# Mutating a nanobody against CTR9-like protein

The target, from the bilaterian RNA polymerase-associated protein CTR9-like: MAAGSIEIPLRDTDEVIELDLDQLPEGDEVLSILRQEVAPLHIWVTLALEYYKSNYVEDFVKILDASRTDAGLDYPNFERDQMRALDTLAAFYVQKAHKEKNKDKKRELFTQATLLYTTADKIIMYDQLKLISFSIITVISAHKFGFSFLETL

The starting nanobody: QVQLVESGGGLVQAGGSLRLSCAASGRINSGYLVGWFRQAPGKEREFVAAIPLGSVPKYYADSVKGRFTISRDNAKNTVYLQMNSLKPEDTAVYYCAAVEGDIRLMLGEIGVYWGQGTQVTVSS

A model of the two together, with the target as the first chain:
């Protein structure tokens, strides 16, 4: 059975790029493609996970880290994919920290993970505030109103 | 400097399959992208699929993805287009195309070498 593929839409035309999962290109090549096409963030995340599954851990990190600045966000609910990317990378650093024997390096890895989780928490807060701002009731203190709506989701 | 010879065209019933071949010769190397366009009567020539000779990613028009598969045999300098689940709207003259460069040059038809074309007819 074929391993499957991931499609990357071209930025300015209807054509797609097909990447076969059993023949992943070099990490730098796929980064060049993702950047040139300004690929949607969910594709960056999906591709990064495939590199991880294939034991290309350095490429996994490289792709997810670059996605934070270079991925396309012009689609609905992209914030959820931002949270996925940050959570995935943070979880990787936590796992790496647990295996690290050097105390200073371990602390650095946990610090990196904490920063990523903190960033993800800010995105969750902001996404909740955007949902509330479409309410017909004026949202003067969005933080207060947003916590109320979290319980109904 | 680059010669392209298509083969494999013909008449096939809807739902059927056909495989096109494009034999490339001349000054061709791993920097080339080789692929297929098609032109139906009264319509503009449109891109179908392409494969780089020296790398992995393949390119497809949205209208043919999932039904058509492009592949290559570098030893024979031949590119294949496997066409499955054919529809009457796939009826066209299919042209092999080659360019030294990237997909944007091919899509813009800049510096592209062309074959003579092979007729594919899909009957209902």

Residues are numbered sequentially along each chain, not by an antibody scheme. All structures here are predictions, and the verdicts on binding are computed from them rather than measured.

The site centers on a target strand running from V16 to D20, with neighboring loops and a helix bearing E29, I33 and E37. The nanobody's K58 and Y60 form backbone hydrogen bonds with that strand, while its CDR3 lies by target L10, D12 and E15. Each round mutates the parent, the best design so far, and is judged against it.

## Round 1: V56I/Y59F

What do two conservative CDR2 mutations do? V56I/Y59F is predicted to diminish binding sharply. In the parent, V56 rests against target Q23 and Y59 against target I17. The variant cannot be placed reliably, so neither the added methyl nor the missing hydroxyl can be singled out.

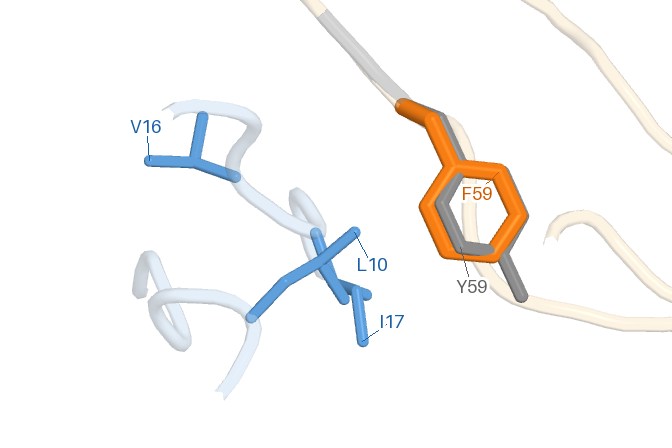
Y59F laid onto the parent's pose near target L10, V16 and I17, with the old side chain gray, the new one orange and the target blue. The close-ups each come from a single predicted structure, whose polar contacts are dashed; the discussion ignores those that don't recur across predictions.

## Round 2: S55Y/K58A

How does CDR2 take gaining a ring and shedding a charge? S55Y/K58A is computed to be highly unfavorable, with no dependable bound model. S55 only grazes target E29, whereas K58 forms a salt bridge with target D20. Losing that bridge or crowding position 55 could be responsible.

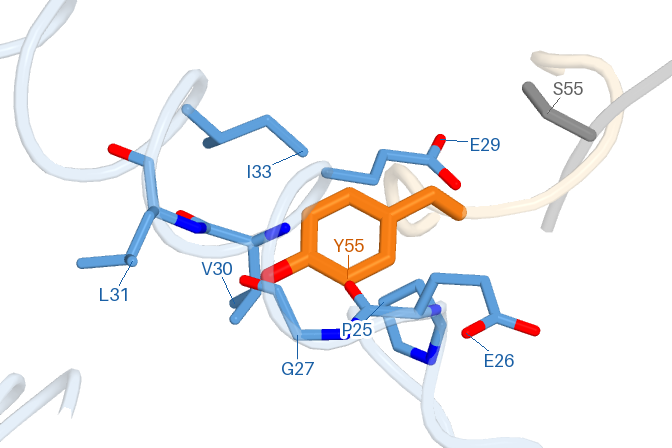
S55Y laid onto the parent's pose, near target P25, E29 and I33.

## Round 3: P57I/Y59R

What about isoleucine and arginine in CDR2? P57I/Y59R brings a large predicted loss of binding, and its placement is uncertain. The parent's P57 sits against target L19 and I33, and Y59 against I17. A charge may suit this hydrophobic patch poorly, but the mutations are not separated.

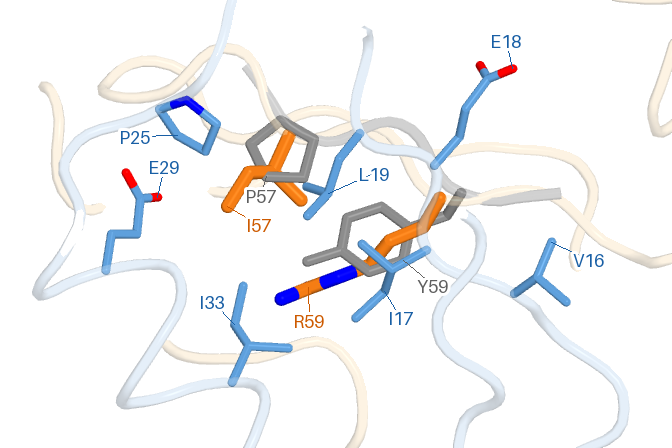
P57I/Y59R, with target I17, L19, P25 and I33.

## Round 4: R104G

What happens when CDR3's R104 becomes glycine? R104G is predicted to diminish binding greatly. The arginine forms salt bridges with target D12 and E37, despite the like charge of target R11 nearby. Glycine can make neither, which probably explains why no convincing complex emerges.

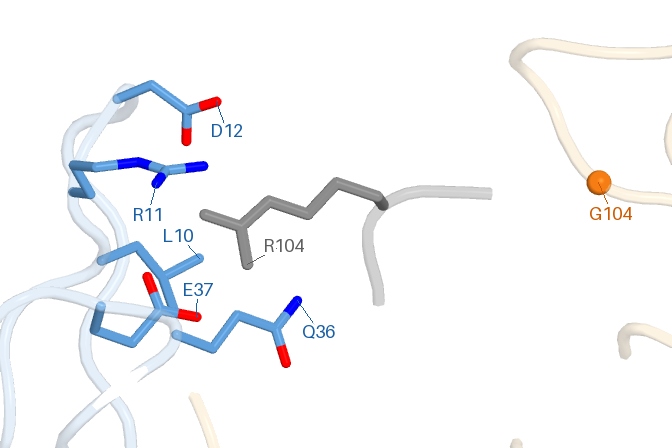
R104G laid onto the parent's pose, near target R11, D12 and E37.

## Round 5: P57L/R104F

How do larger hydrophobic groups fare at 57 and 104? P57L/R104F is computed to be strongly unfavorable, again without a trustworthy pose. Phenylalanine cannot replace the arginine's salt bridges, and leucine changes the shape facing target L19 and I33. Either or both could matter.

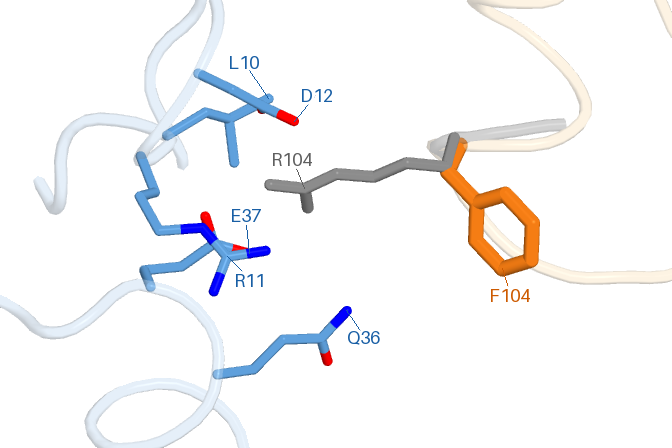
R104F laid onto the parent's pose, near target R11, D12 and E37.

## Round 6: V56N/V99S

What if two valines turn polar? V56N/V99S is predicted to boost binding and becomes the parent. N56 keeps the valine's contact with target Q23 and adds a hydrogen bond to its backbone, while P57 gains contact with target E29. Position 99, in CDR3, has no lasting target contact before or after. The hydrogen bond is a plausible cause, though neither mutation is tested alone.

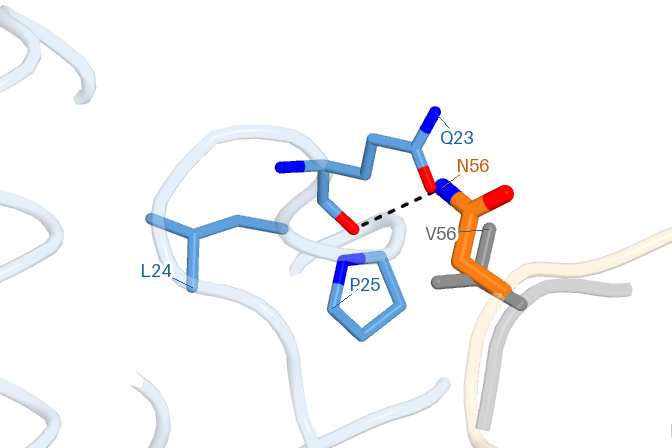
V56N beside target Q23, L24 and P25.

## Round 7: Y59L

How does leucine compare with tyrosine at 59? Y59L is computed to be unfavorable. Y59 lies against target I17, and leucine touches L10 and E15 as well. Touching more residues need not mean fitting better, and the broad ring may cover I17 more effectively.

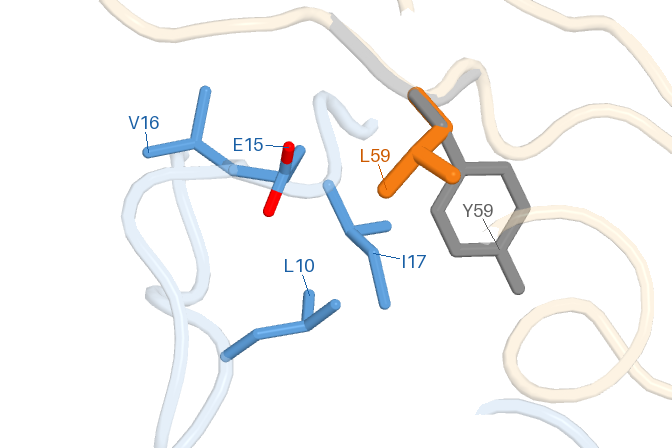
Y59L among target L10, E15 and I17.

## Round 8: P57V

What does valine do in place of the CDR2 proline? P57V is predicted to boost binding and is carried forward. Valine retains the proline's contacts with target L19, P25 and I33 but leaves E29. Its compact, branched side chain seems to match the hydrophobic part of this patch.

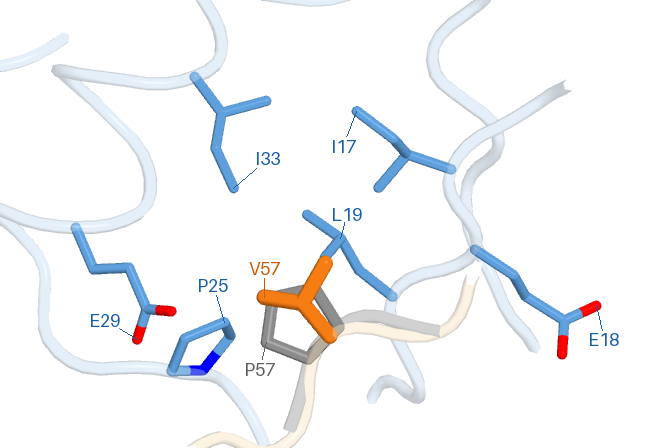
P57V among target L19, P25, E29 and I33.

## Round 9: R104Y

How does a polar aromatic serve at 104? R104Y lowers predicted binding. Tyrosine lies against target E37 and hydrogen-bonds to it, replacing the arginine's salt bridge. Together with the glycine and phenylalanine variants, this suggests that positive charge is worth having here, even beside target R11.

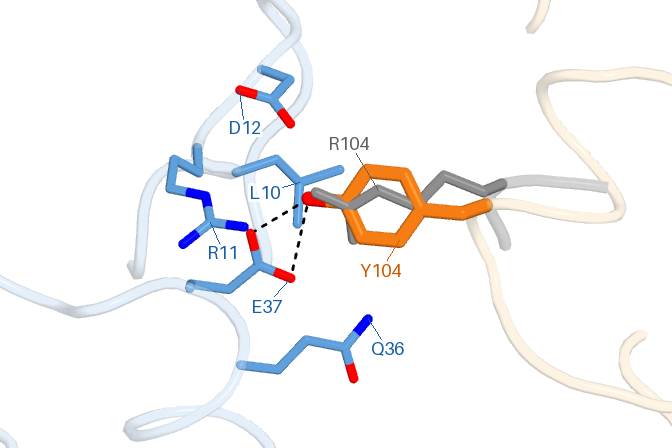
R104Y near target R11, D12 and E37.

## Round 10: V57L/G108A

What comes of enlarging both 57 and 108? V57L/G108A is computed to be unfavorable. Leucine keeps the valine's contacts and extends to target I17 and E29, while CDR3 position 108 has no steady target contact either way. The leucine may be too bulky, but this pair cannot establish that.

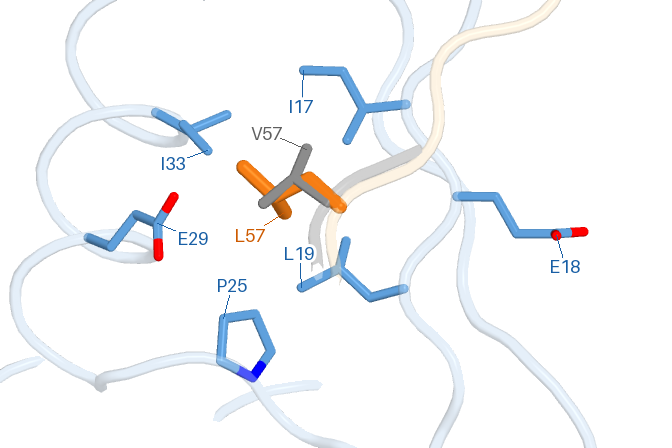
V57L among target I17, L19, P25, E29 and I33.

## Round 11: S55K

What does a positive charge do at 55? S55K leaves predicted binding about the same, and the parent stays. Serine's hydrogen bond to target E29 gives way to simple contact, with no salt bridge. N56 gains target P25 while V57 loses target I33, so the shifts may cancel.

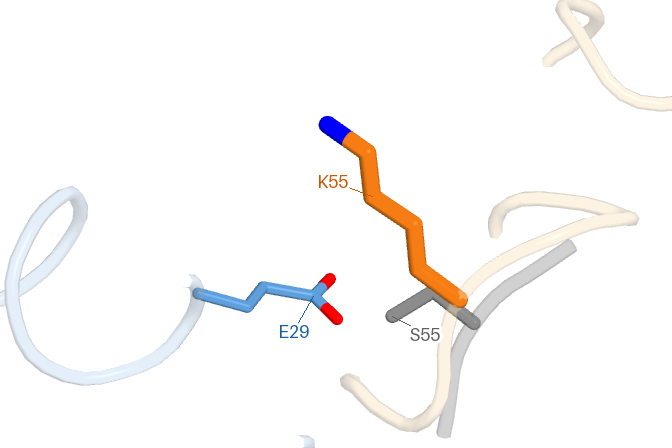
S55K beside target E29.

## Round 12: Y59L

How does Y59L behave with valine at 57? It is predicted to diminish binding severely. Leucine again touches target L10 and E15 in addition to the tyrosine's partner, I17. These contacts do not explain why the penalty is larger on this parent.

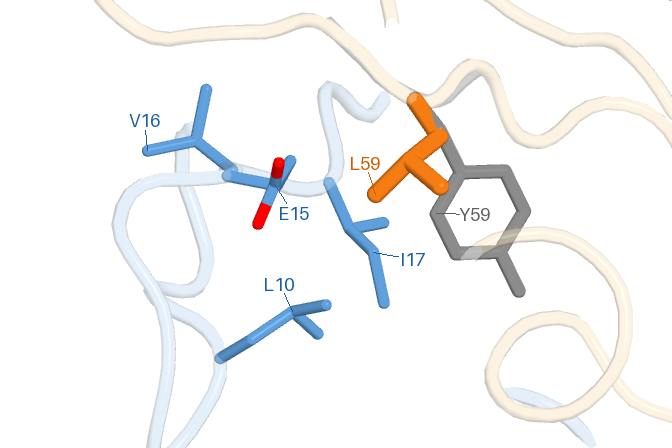
Y59L with target L10, E15, V16 and I17.

## Round 13: V57L

What does V57L do alone? It is computed to be unfavorable, so leucine carries a cost without G108A. It keeps target L19 and I33, picks up I17 and E29, and loses P25. The longer side chain appears to fit this patch less neatly than valine.

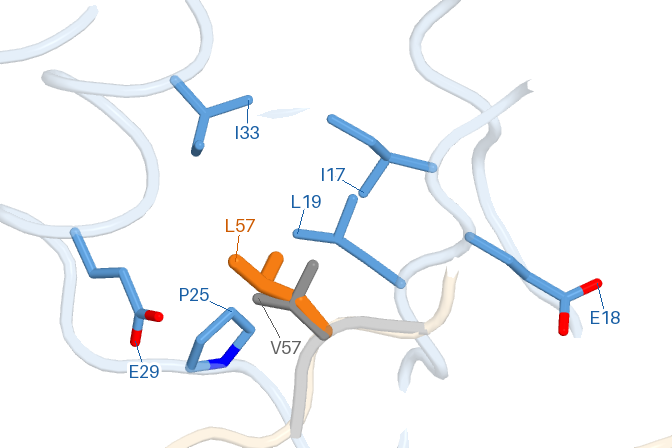
V57L near target I17, L19, E29 and I33.

## Round 14: G54S

What follows from a small side chain at CDR2 position 54? G54S makes essentially no difference to predicted binding and is not kept. Neither residue holds a contact with the target, so the hydroxyl has no evident partner there.

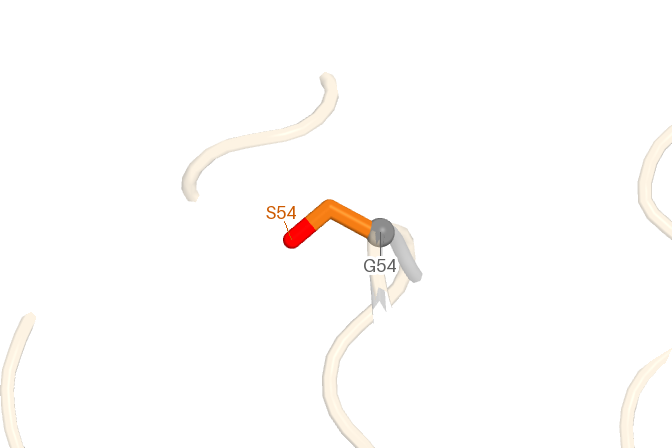
G54S, with no target residue close enough to draw.

## Round 15: N56P

How does proline compare with asparagine at 56? N56P is computed to be favorable, giving a new parent. In the outgoing parent, N56 only brushes target E18 and Q23, without the hydrogen bond seen earlier. Proline settles against target Q23 and P25, and its ring may also steady CDR2.

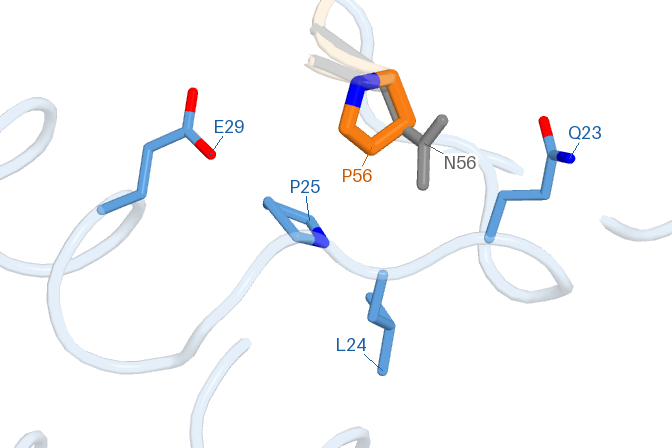
N56P beside target Q23, L24 and P25.

## Round 16: Y59L

What does Y59L do with proline at 56? Predicted binding falls. Leucine again extends beyond target I17 to L10 and E15, and the nanobody's D62 gains contact with target D14. These additions apparently do not make up for the tyrosine.

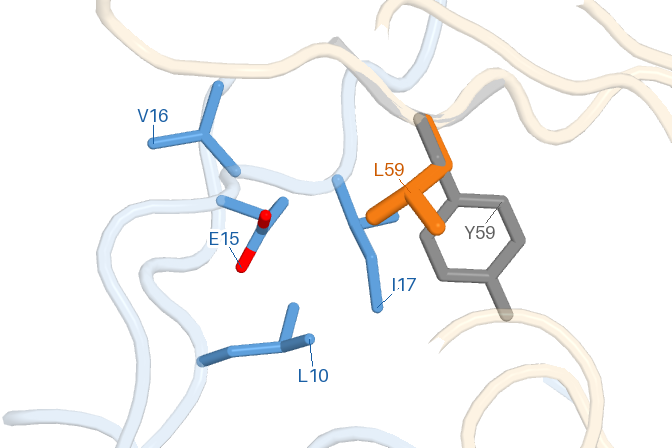
Y59L near target L10, E15 and I17.

## Round 17: I110P

How does CDR3 respond to a proline? I110P is predicted to diminish binding. Position 110 makes no steady target contact in either design, but R104 loses its salt bridge with target D12. Proline may reshape the loop that presents the arginine.

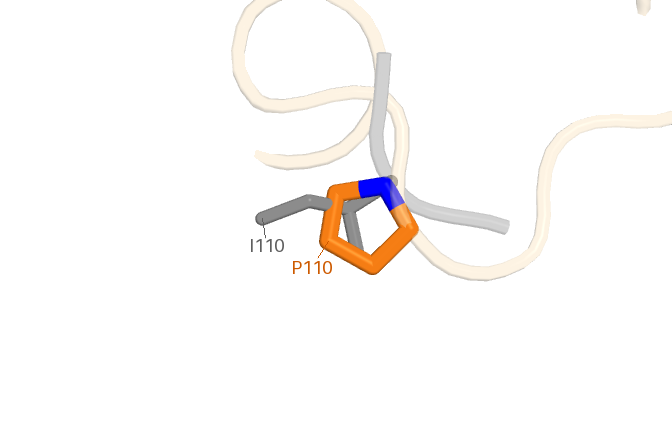
I110P, with no target residue close enough to draw.

## Round 18: Y59L/M106L

What about leucines at both 59 and 106? Y59L/M106L is computed to be unfavorable. L59 touches target L10 as well as the tyrosine's I17, while CDR3 position 106 has no steady target contact before or after. The result matches Y59L alone in direction, leaving the effect of M106L unclear.

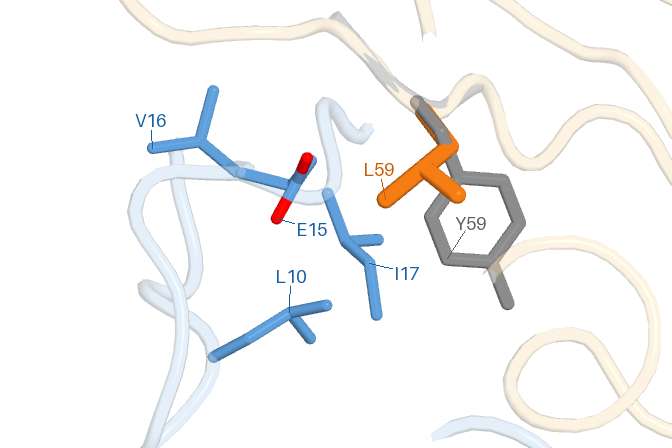
Y59L beside target L10, E15, V16 and I17.

## The final design

The best design comes from round 15 and carries V56P/P57V/V99S relative to the start. It is predicted to bind far better, with a confidently modelled interface.

Its sequence: QVQLVESGGGLVQAGGSLRLSCAASGRINSGYLVGWFRQAPGKEREFVAAIPLGSPVKYYADSVKGRFTISRDNAKNTVYLQMNSLKPEDTAVYYCAASEGDIRLMLGEIGVYWGQGTQVTVSS

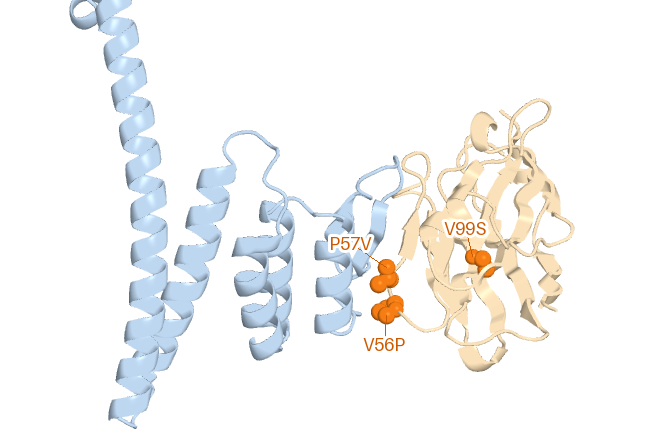
The final complex, with the target pale blue, the nanobody pale orange and the side chains that differ from the start as orange spheres.

## What this target wants

The predictions favor compact hydrophobic residues in CDR2: proline at 56 against target Q23 and P25, and valine at 57 against target L19, P25 and I33. They also favor tyrosine at 59 over target I17, and arginine at 104 to pair with target D12 and E37.

The final model retains the backbone bonds from K58 and Y60 to target E18 and V16. It also keeps salt bridges from K58 to target D20 and K65 to target E7, and contacts from F47 and L107 to target E15. None of these residues is tested alone. Position 54 tolerates serine and 55 tolerates lysine, without predicted gain.

The predictions argue against leucine at 57 or 59, uncharged replacements at 104, and proline at 110. For this target, a side chain's fit and charge appear to matter more than how many residues it touches.